Side-chain replacements in a nanobody directed at TsaE

The target is the tRNA threonylcarbamoyladenosine biosynthesis protein TsaE from Bacteroidota: MVTVSIDQLSSFAQAFWRQAGDAKVFLFNGEMGAGKTTLIEALCAAKGVKERMGSPTFSIINQYSYAENGEEKMIYHIDLYRLKDEEEIIQAGVEDCVYSGNICFVEWPQKAPDLFDDAAVKVFIEAVGETERRVKLLLPKQSVKEQS

The starting nanobody is: QVQLVESGGGSVQAGGSLRLSCAASGKTDNVYRMGWFRQAPGKEREGVAALRLRRQKPYYADSVKGRFTVSLDNAKNTVYLQMNSLKPEDTALYYCAAKTPGGRRSPSYFSFHYWGQGTQVTVSA

Computed backbone of the complex, before any changes:
């Protein structure tokens, strides 16, 4: 768990990506106004996204690109807040994003409890001051490939 | 570029059981959902059961709930449909289907991209 001020977001984002490893799907849990979108934009900027970024509250899915080793890579920023049920979520195309193998940042993941598998990283964020947030990552449990 | 081969069809008396298999091959890495459909003569093809592979969350048509079970064997890239308490109205050609990312937005859990050739199930009264 880490307390982050707004002026530390860039360095926090770099540490975040080092901790994330090979994970692709990140589930952001926090109250309205906790700073989920601001954190996600910092994470995208740390990957090299140059595009103008905005909240996907109304569009549901925003797609961004960045360059990595000469290849174009994609990030999906998804906000499930306005969707009622899994049927609407499927109709919006969220399932394809989540299973695409691309990085996905999902706000309000509790709207789709059956969509995500146990490889997803859970990110918890809460306000602890006007400009400070407490952030916790729950990394997925290691898959069992061999046993004792 | 996903190939699906169904097997396990046949004839059975009402109340009996059958187990269908669907082996997937080719570029299967990004297949995230597989399902079973059926088509009786003179009727439209209908969804029967579907499964998200990583989550293994099943979905069933109302007409088969409690009687049919869909499952996955990851080691064999094979999806099964266990059909119990079979009725004459279950008689149909049963198809396996698979979904990958990048398709058109879909109206339901039963939207798929790749299809097998089908296997016949016949249930006698």
């Amino acid at each position: 768990m880490v307390t982050v001020s707004i002026d530390q977001l860039s360095s926090f984002a770099q540490a975040f990506w080092r901790q994330a490893g090979d994970a692709k799907v990140f589930l952001f849990n926090g109250e309205m106004g906790a700073g989920k979108t601001t954190l996600i934009e910092a994470l995208c900027a740390a990957k090299g996204v140059k595009e103008r970024m905005g909240s996907p509250t109304f569009s549901i899915i925003n797609q961004y690109s960045y360059a990595e080793n000469g290849e174009e890579k994609m990030i999906y920023h998804i906000d499930l807040y306005r969707l009622k049920d899994e049927e609407e979520i499927i109709q919006a195309g969220v399932e394809d994003c989540v299973y695409s193998g691309n990085i996905c940042f999902v706000e309000w993941p509790q709207k789709a409890p059956d969509l995500f598998d146990d490889a997803a990283v859970k990110v918890f964020i809460e306000a602890v001051g006007e400009t400070e947030r407490r952030v916790k990552l729950l990394l997925p449990k290691q898959s069992v490939k061999e046993q004792s | 570029q996903v190939q699906l081969v169904e097997s396990g069809g046949g004839s059975v008396q009402a109340g009996g059981s059958l187990r269908l298999s669907c082996a997937a091959s080719g570029k299967t890495d990004n297949v995230y959902r597989m399902g079973w459909f059926r088509q009786a003569p003179g009727k439209e093809r209908e969804g029967v059961a579907a499964l998200r592979l990583r989550r293994q969350k099943p979905y069933y048509a109302d007409s088969v709930k409690g009687r049919f079970t869909v499952s996955l064997d990851n080691a064999k890239n094979t999806v099964y449909l266990q059909m119990n308490s079979l009725k004459p109205e279950d008689t149909a050609l049963y198809y396996c289907a698979a979904k990958t990312p990048g398709g058109r937005r879909s109206p339901s859990y039963f939207s798929f991209h790749y299809w097998g050739q089908g296997t016949q199930v016949t249930v006698s009264a």

The site is a largely helical, acidic surface, where target Glu86, Glu95, Asp96, Asp114 and Asp117 lie among the less polar Ile90, Tyr99 and Leu115. The starting binder meets the acids with Arg33 in CDR1, Arg52, Arg54, Arg55 and Lys57 in CDR2, and Lys99 in CDR3. Residues are numbered sequentially along each chain, without an antibody numbering scheme. All structures and changes in binding are computed, and none has been checked by experiment.

Trial 1. With tyrosine in place of Arg52 and isoleucine in place of Arg55, both in CDR2, predicted binding is far weaker. Arg52 forms salt bridges with target Glu86 and Glu95, and Arg55 with Asp114, whereas the variant cannot be placed reliably. Removing two positive charges from an acidic site is a plausible cause. The starting design stays.

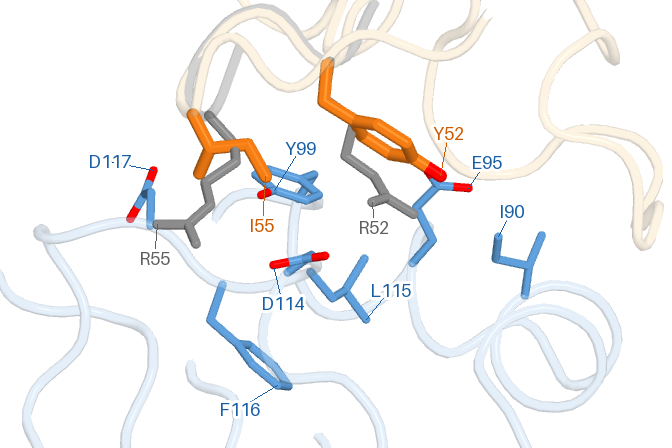
Tyrosine and isoleucine in place of Arg52 and Arg55 near target Glu95, Tyr99 and Asp114, with old side chains gray, new ones orange and target residues blue. Here and below, any dashes link polar atoms that lie close in one sampled model; a bond that most other predictions lack is treated as absent in the text.

Trial 2. Lysine in place of Arg105 and histidine in place of Tyr109, both in CDR3, are predicted to be neutral. The lysine loses the arginine's hydrogen bond to the backbone of target Ala92 and finds no lasting partner, while the histidine ring rests against target Ile90 as the tyrosine did. The lost bond appears to contribute little. Neither replacement is kept.

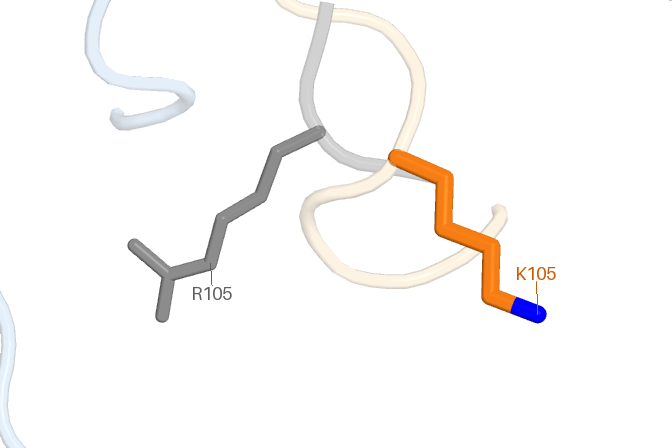
Lysine in place of Arg105, with the old binder overlaid on the new pose and no target residue near enough to draw.

Trial 3. A variant with isoleucine in place of Arg54 and glycine in place of Ser106 is predicted to bind more tightly. Ile54 gives up a salt bridge with target Asp117 but still lies against that residue and Tyr99. Ser106 only grazes target Ile90 and Gln91, and the glycine makes no persistent contact. Binder Lys57 gains a salt bridge with target Glu86, while Arg105 leaves target Ala92. Glycine may let CDR3 settle differently, but the two effects cannot be separated. This becomes the best design so far.

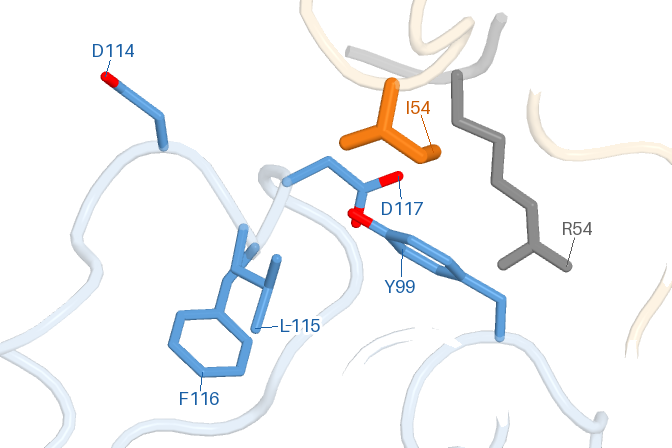
Isoleucine in place of Arg54, beside target Tyr99 and Asp117.

Trial 4. Leucine in place of Tyr32 in CDR1, with isoleucine in place of Gly102 in CDR3, scores far below the best design so far. Tyr32 lies against target Glu95 and Tyr99 and hydrogen-bonds to Asp96, which Gly102 just brushes. No dependable complex emerges. Leucine cannot supply the tyrosine's hydrogen bond, and isoleucine may crowd the loop. Both are discarded.

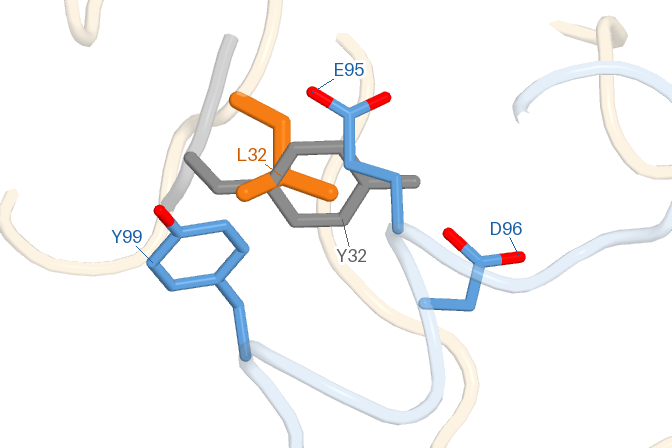
Leucine in place of Tyr32, near target Glu95, Asp96 and Tyr99.

Trial 5. Serine in place of Tyr59 in CDR2 and arginine in place of Tyr109 are predicted to be strongly deleterious. Tyr59 has only marginal contact with target Glu86, and Tyr109 covers target Ile90. The variant's position is uncertain, and it is dropped. Since histidine is tolerated at 109, a ring may be useful there, although losing Tyr59 could equally be responsible.

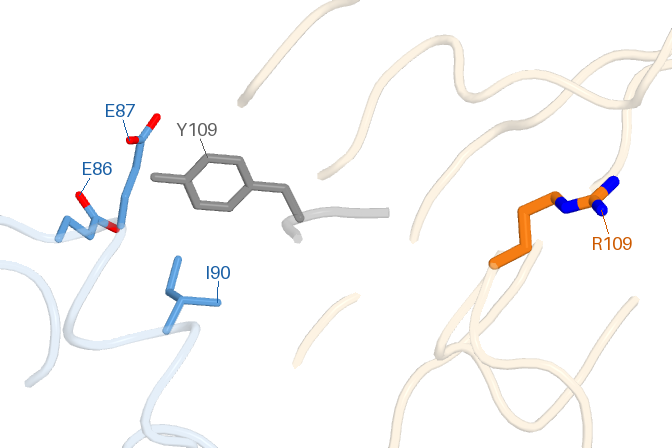
Arginine in place of Tyr109, overlaid on the earlier pose near target Glu86, Glu87 and Ile90.

Trial 6. Predicted binding is much weaker with valine in place of Tyr32 and proline in place of Tyr109. The variant lacks the rings that meet target Tyr99 and Ile90, as well as the hydroxyl that reaches Asp96, and no reliable binding mode is found. Proline may also distort CDR3. The best design so far is unchanged.

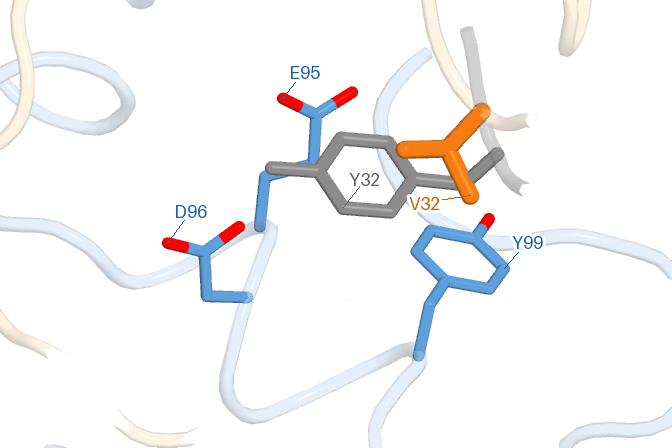
Valine in place of Tyr32, near target Glu95, Asp96 and Tyr99.

Trial 7. Arginine in place of Ile54, with serine in place of Pro107, leaves predicted binding about the same. Arg54 recovers its salt bridge with target Asp117 and still meets Tyr99, while serine, like proline, only skims target Gln91. However, binder Arg55 and Lys57 lose salt bridges with target Asp118 and Glu86, respectively, so gains and losses may cancel. The variant is not carried forward.

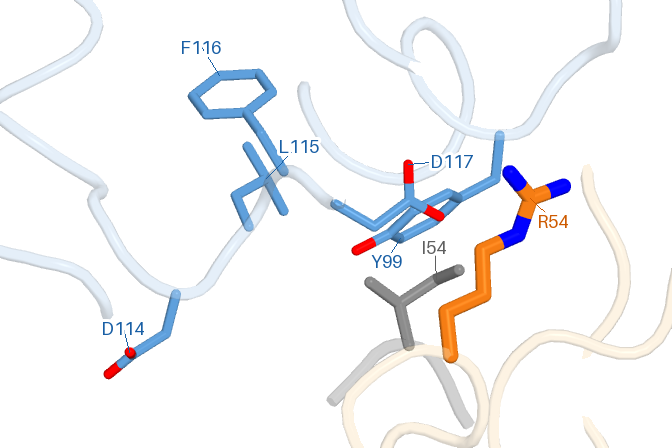
Arginine in place of Ile54, beside target Tyr99 and Asp117.

Trial 8. Proline in place of Arg105 and isoleucine in place of Ser108 are together predicted to be beneficial. Arg105 has only glancing contacts by now, whereas the compact proline ring sits against target Tyr76, Gly93 and Cys97. Ile108 meets target Ile90, where serine had no stable partner. Binder Arg33 gains a salt bridge with target Asp96, the Gly106 backbone hydrogen-bonds to the same acid, and Tyr59 reaches Ile90. Binder Tyr109 leaves Ile90, and Lys57 loses target Glu86. A closer nonpolar fit of CDR3 probably outweighs these losses, and both replacements are kept.

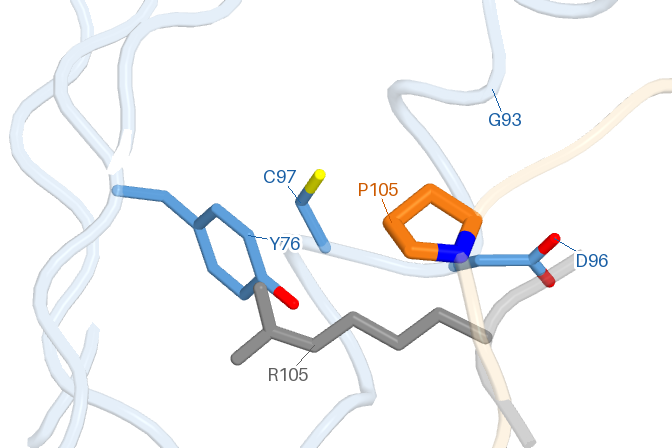
Proline in place of Arg105, with the old binder overlaid on the new pose, near target Tyr76, Gly93, Asp96 and Cys97.

Trial 9. With valine in place of both Arg52 and Pro105, the binder is predicted to bind far more weakly. Arg52 bridges target Glu86 and Glu95 and hydrogen-bonds to the Asp114 backbone, none of which valine can do. Valine at 105 is nonpolar but lacks the ring that restrains the backbone beside target Tyr76. The modelled complex is unreliable, so the cause stays open, and the pair is rejected.

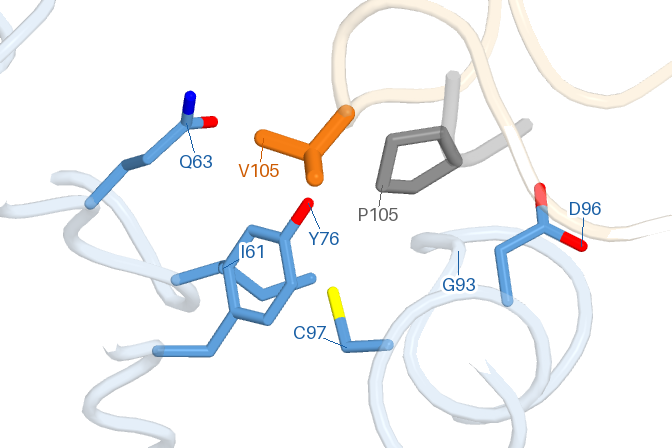
Valine in place of Pro105, near target Tyr76, Gly93 and Cys97.

Trial 10. Glutamate in place of Arg55 and alanine in place of Ile108 score far below the best design so far. Arg55 pairs with target Asp118 and hydrogen-bonds to the Phe116 backbone, and Ile108 covers target Ile90. The variant has no well-defined placement and is set aside. Glutamate is likely repelled by the nearby acids, and alanine offers much less nonpolar surface.

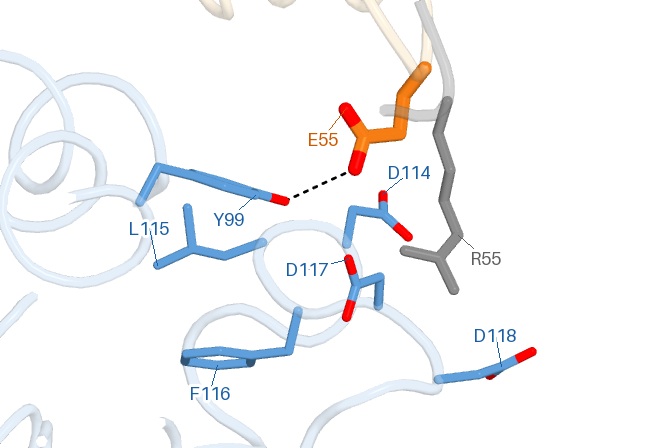
Glutamate in place of Arg55, near target Asp114, Phe116, Asp117 and Asp118.

Trial 11. Serine in place of both Tyr32 and Gly106 makes predicted binding much weaker. Both original residues hydrogen-bond to target Asp96, one through its side chain and one through its backbone, and the variant cannot be positioned with confidence. Serine is probably too short to stand in for tyrosine, and a side chain at 106 may disturb the loop. Neither is retained.

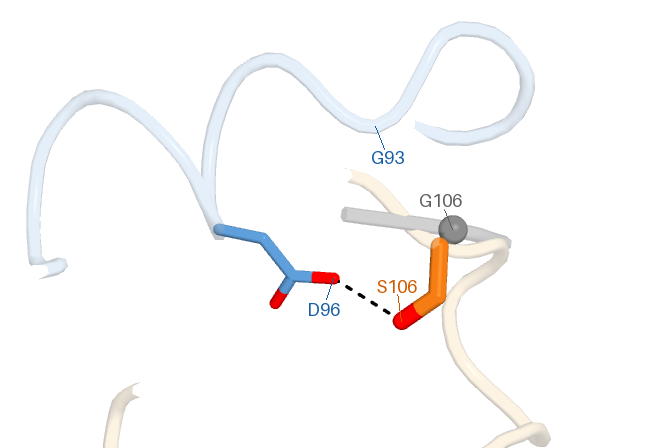
Serine in place of Gly106, near target Gly93 and Asp96.

Trial 12. Leucine in place of Tyr32, combined with valine in place of Arg52, is predicted to be highly deleterious. The original side chains supply polar bonds to target Asp96, Glu86 and Glu95, and both touch Tyr99. No trustworthy complex is obtained, plausibly because nonpolar groups leave those acids unpartnered. The best design so far stands.

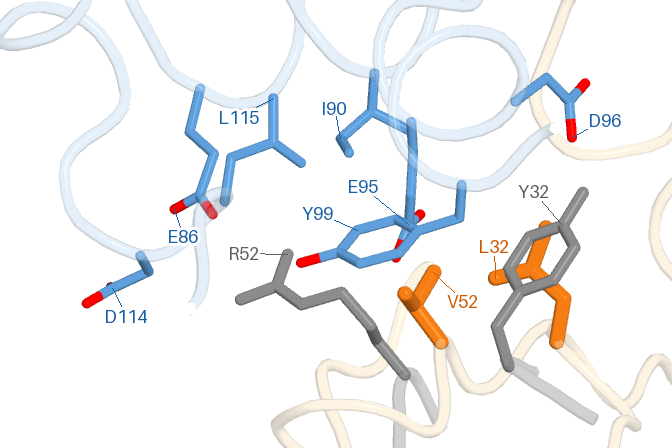
Valine in place of Arg52 and leucine in place of Tyr32, near target Glu86, Glu95, Asp96 and Tyr99.

Trial 13. A variant with proline in place of Gly102 and alanine in place of Gly106 is predicted to bind much more weakly. The binder shifts, and Pro102 gains only a faint contact with target Ser100. The backbone at 106 now hydrogen-bonds to target Tyr76 instead of Asp96. Binder Arg33 also loses Asp96, and Pro105 leaves target Tyr76 and Gly93. New contacts from binder Lys57 and Ile108 apparently do not compensate. The loop may need glycine's conformational freedom at one or both positions, and both glycines stay.

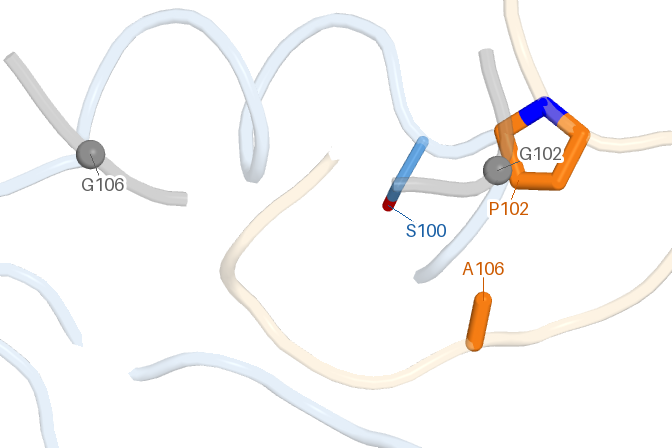
Alanine in place of Gly106 and proline in place of Gly102, with the old binder overlaid on the new pose and target Ser100 shown.

Trial 14. Predicted binding is weaker with leucine in place of Ile54 and glutamate in place of Pro107. The binder again moves, and Leu54 meets target Asp117 instead of Tyr99. Glu107 grazes target Tyr76, whereas the proline grazed Ile90 and Gln91. Binder Lys57 gains salt bridges with target Glu86 and Asp114, but Arg33 loses Asp96, Arg55 loses Asp118 and Pro105 loses Tyr76. Added negative charge may suit this surface poorly. The variant is not kept.

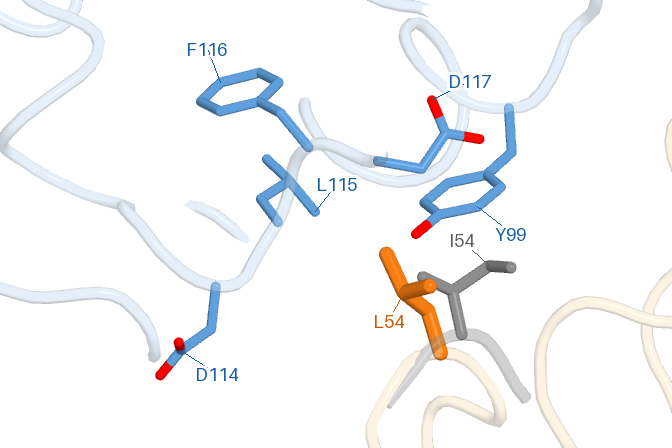
Leucine in place of Ile54, near target Tyr99 and Asp117.

Trial 15. Serine in place of Arg52, with arginine in place of Ile54, scores above the best design so far. Ser52 replaces the arginine's broad network with a hydrogen bond to target Glu95, and Arg54 keeps the contact with Tyr99. Binder Arg55 moves from target Phe116 and Asp118 to form salt bridges with Glu86 and Asp114. Binder Arg33 reaches target Ile90, while Pro105 loses Gly93. Arg52 is therefore dispensable in this setting. Serine may make room for Arg55 while still engaging Glu95, and Arg54 preserves the loop's net charge. Both replacements are carried forward.

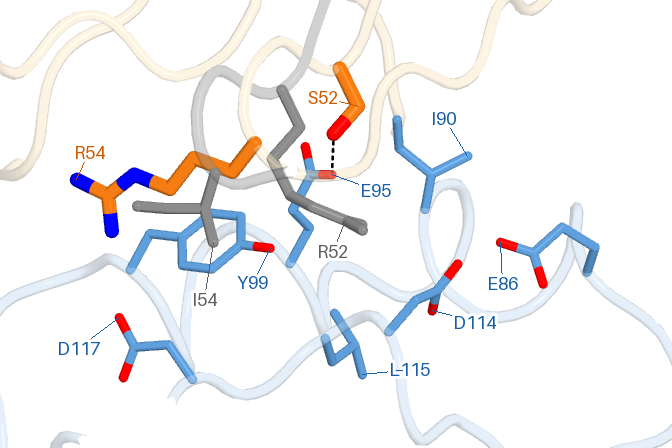
Serine in place of Arg52 and arginine in place of Ile54, near target Glu86, Glu95, Tyr99 and Asp114.

Trial 16. Valine in place of Arg54 and asparagine in place of Lys57 are predicted to be strongly deleterious. Val54 still touches target Tyr99, but Asn57 trades a salt bridge with Asp114 for a hydrogen bond to Glu86. Binder Arg55 also loses Asp114, and Arg33 leaves target Ile90. With Arg52 already gone, CDR2 may be unable to spare two more positive charges. The pair is discarded.

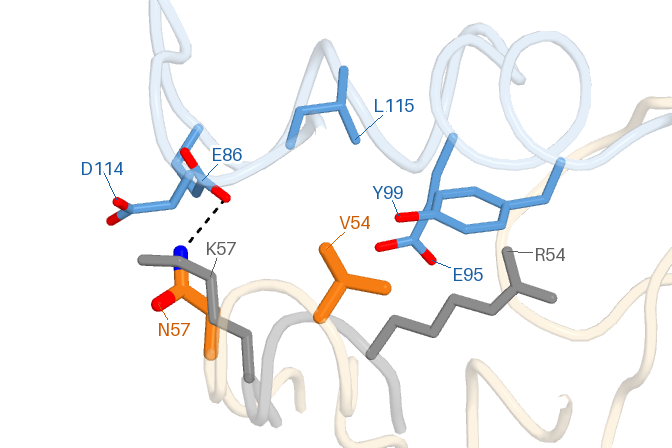
Valine in place of Arg54 and asparagine in place of Lys57, near target Glu86, Tyr99 and Asp114.

The best design overall comes from trial 15. It differs from the start by Ser52, Pro105, Gly106 and Ile108, has a confidently modelled interface, and is predicted to bind far more tightly.

Its sequence is: QVQLVESGGGSVQAGGSLRLSCAASGKTDNVYRMGWFRQAPGKEREGVAALSLRRQKPYYADSVKGRFTVSLDNAKNTVYLQMNSLKPEDTALYYCAAKTPGGRPGPIYFSFHYWGQGTQVTVSA

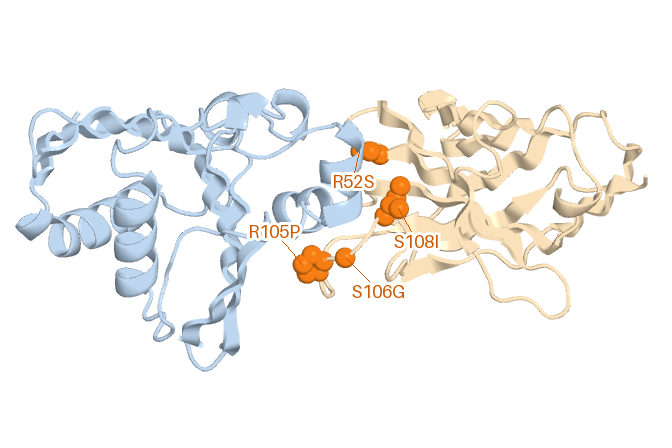
The final complex, with the target pale blue, the binder pale orange and side chains that differ from the start as orange spheres.

The predictions favor a binder that combines positive charge with a close nonpolar fit, although paired replacements leave individual contributions uncertain. Binder Arg33 and Lys99 engage target Asp96, with Arg33 also reaching Glu95, while binder Arg55 and Lys57 engage Asp114, with Arg55 also reaching Glu86. Tyrosine at 32 supplies a ring for target Tyr99 and a hydroxyl for Asp96. Position 52 suits a hydrogen-bond donor for target Glu95, and position 54 accepts arginine or isoleucine against Tyr99. In CDR3, the favored arrangement is proline at 105 against target Tyr76 and Cys97, glycine at 106 with its backbone bonded to Asp96, and isoleucine at 108, which joins binder Tyr59 over target Ile90. The predictions argue against replacing Tyr32 or the glycines at 102 and 106, putting valine or tyrosine at 52, adding acidic residues, or reducing the net positive charge of CDR2.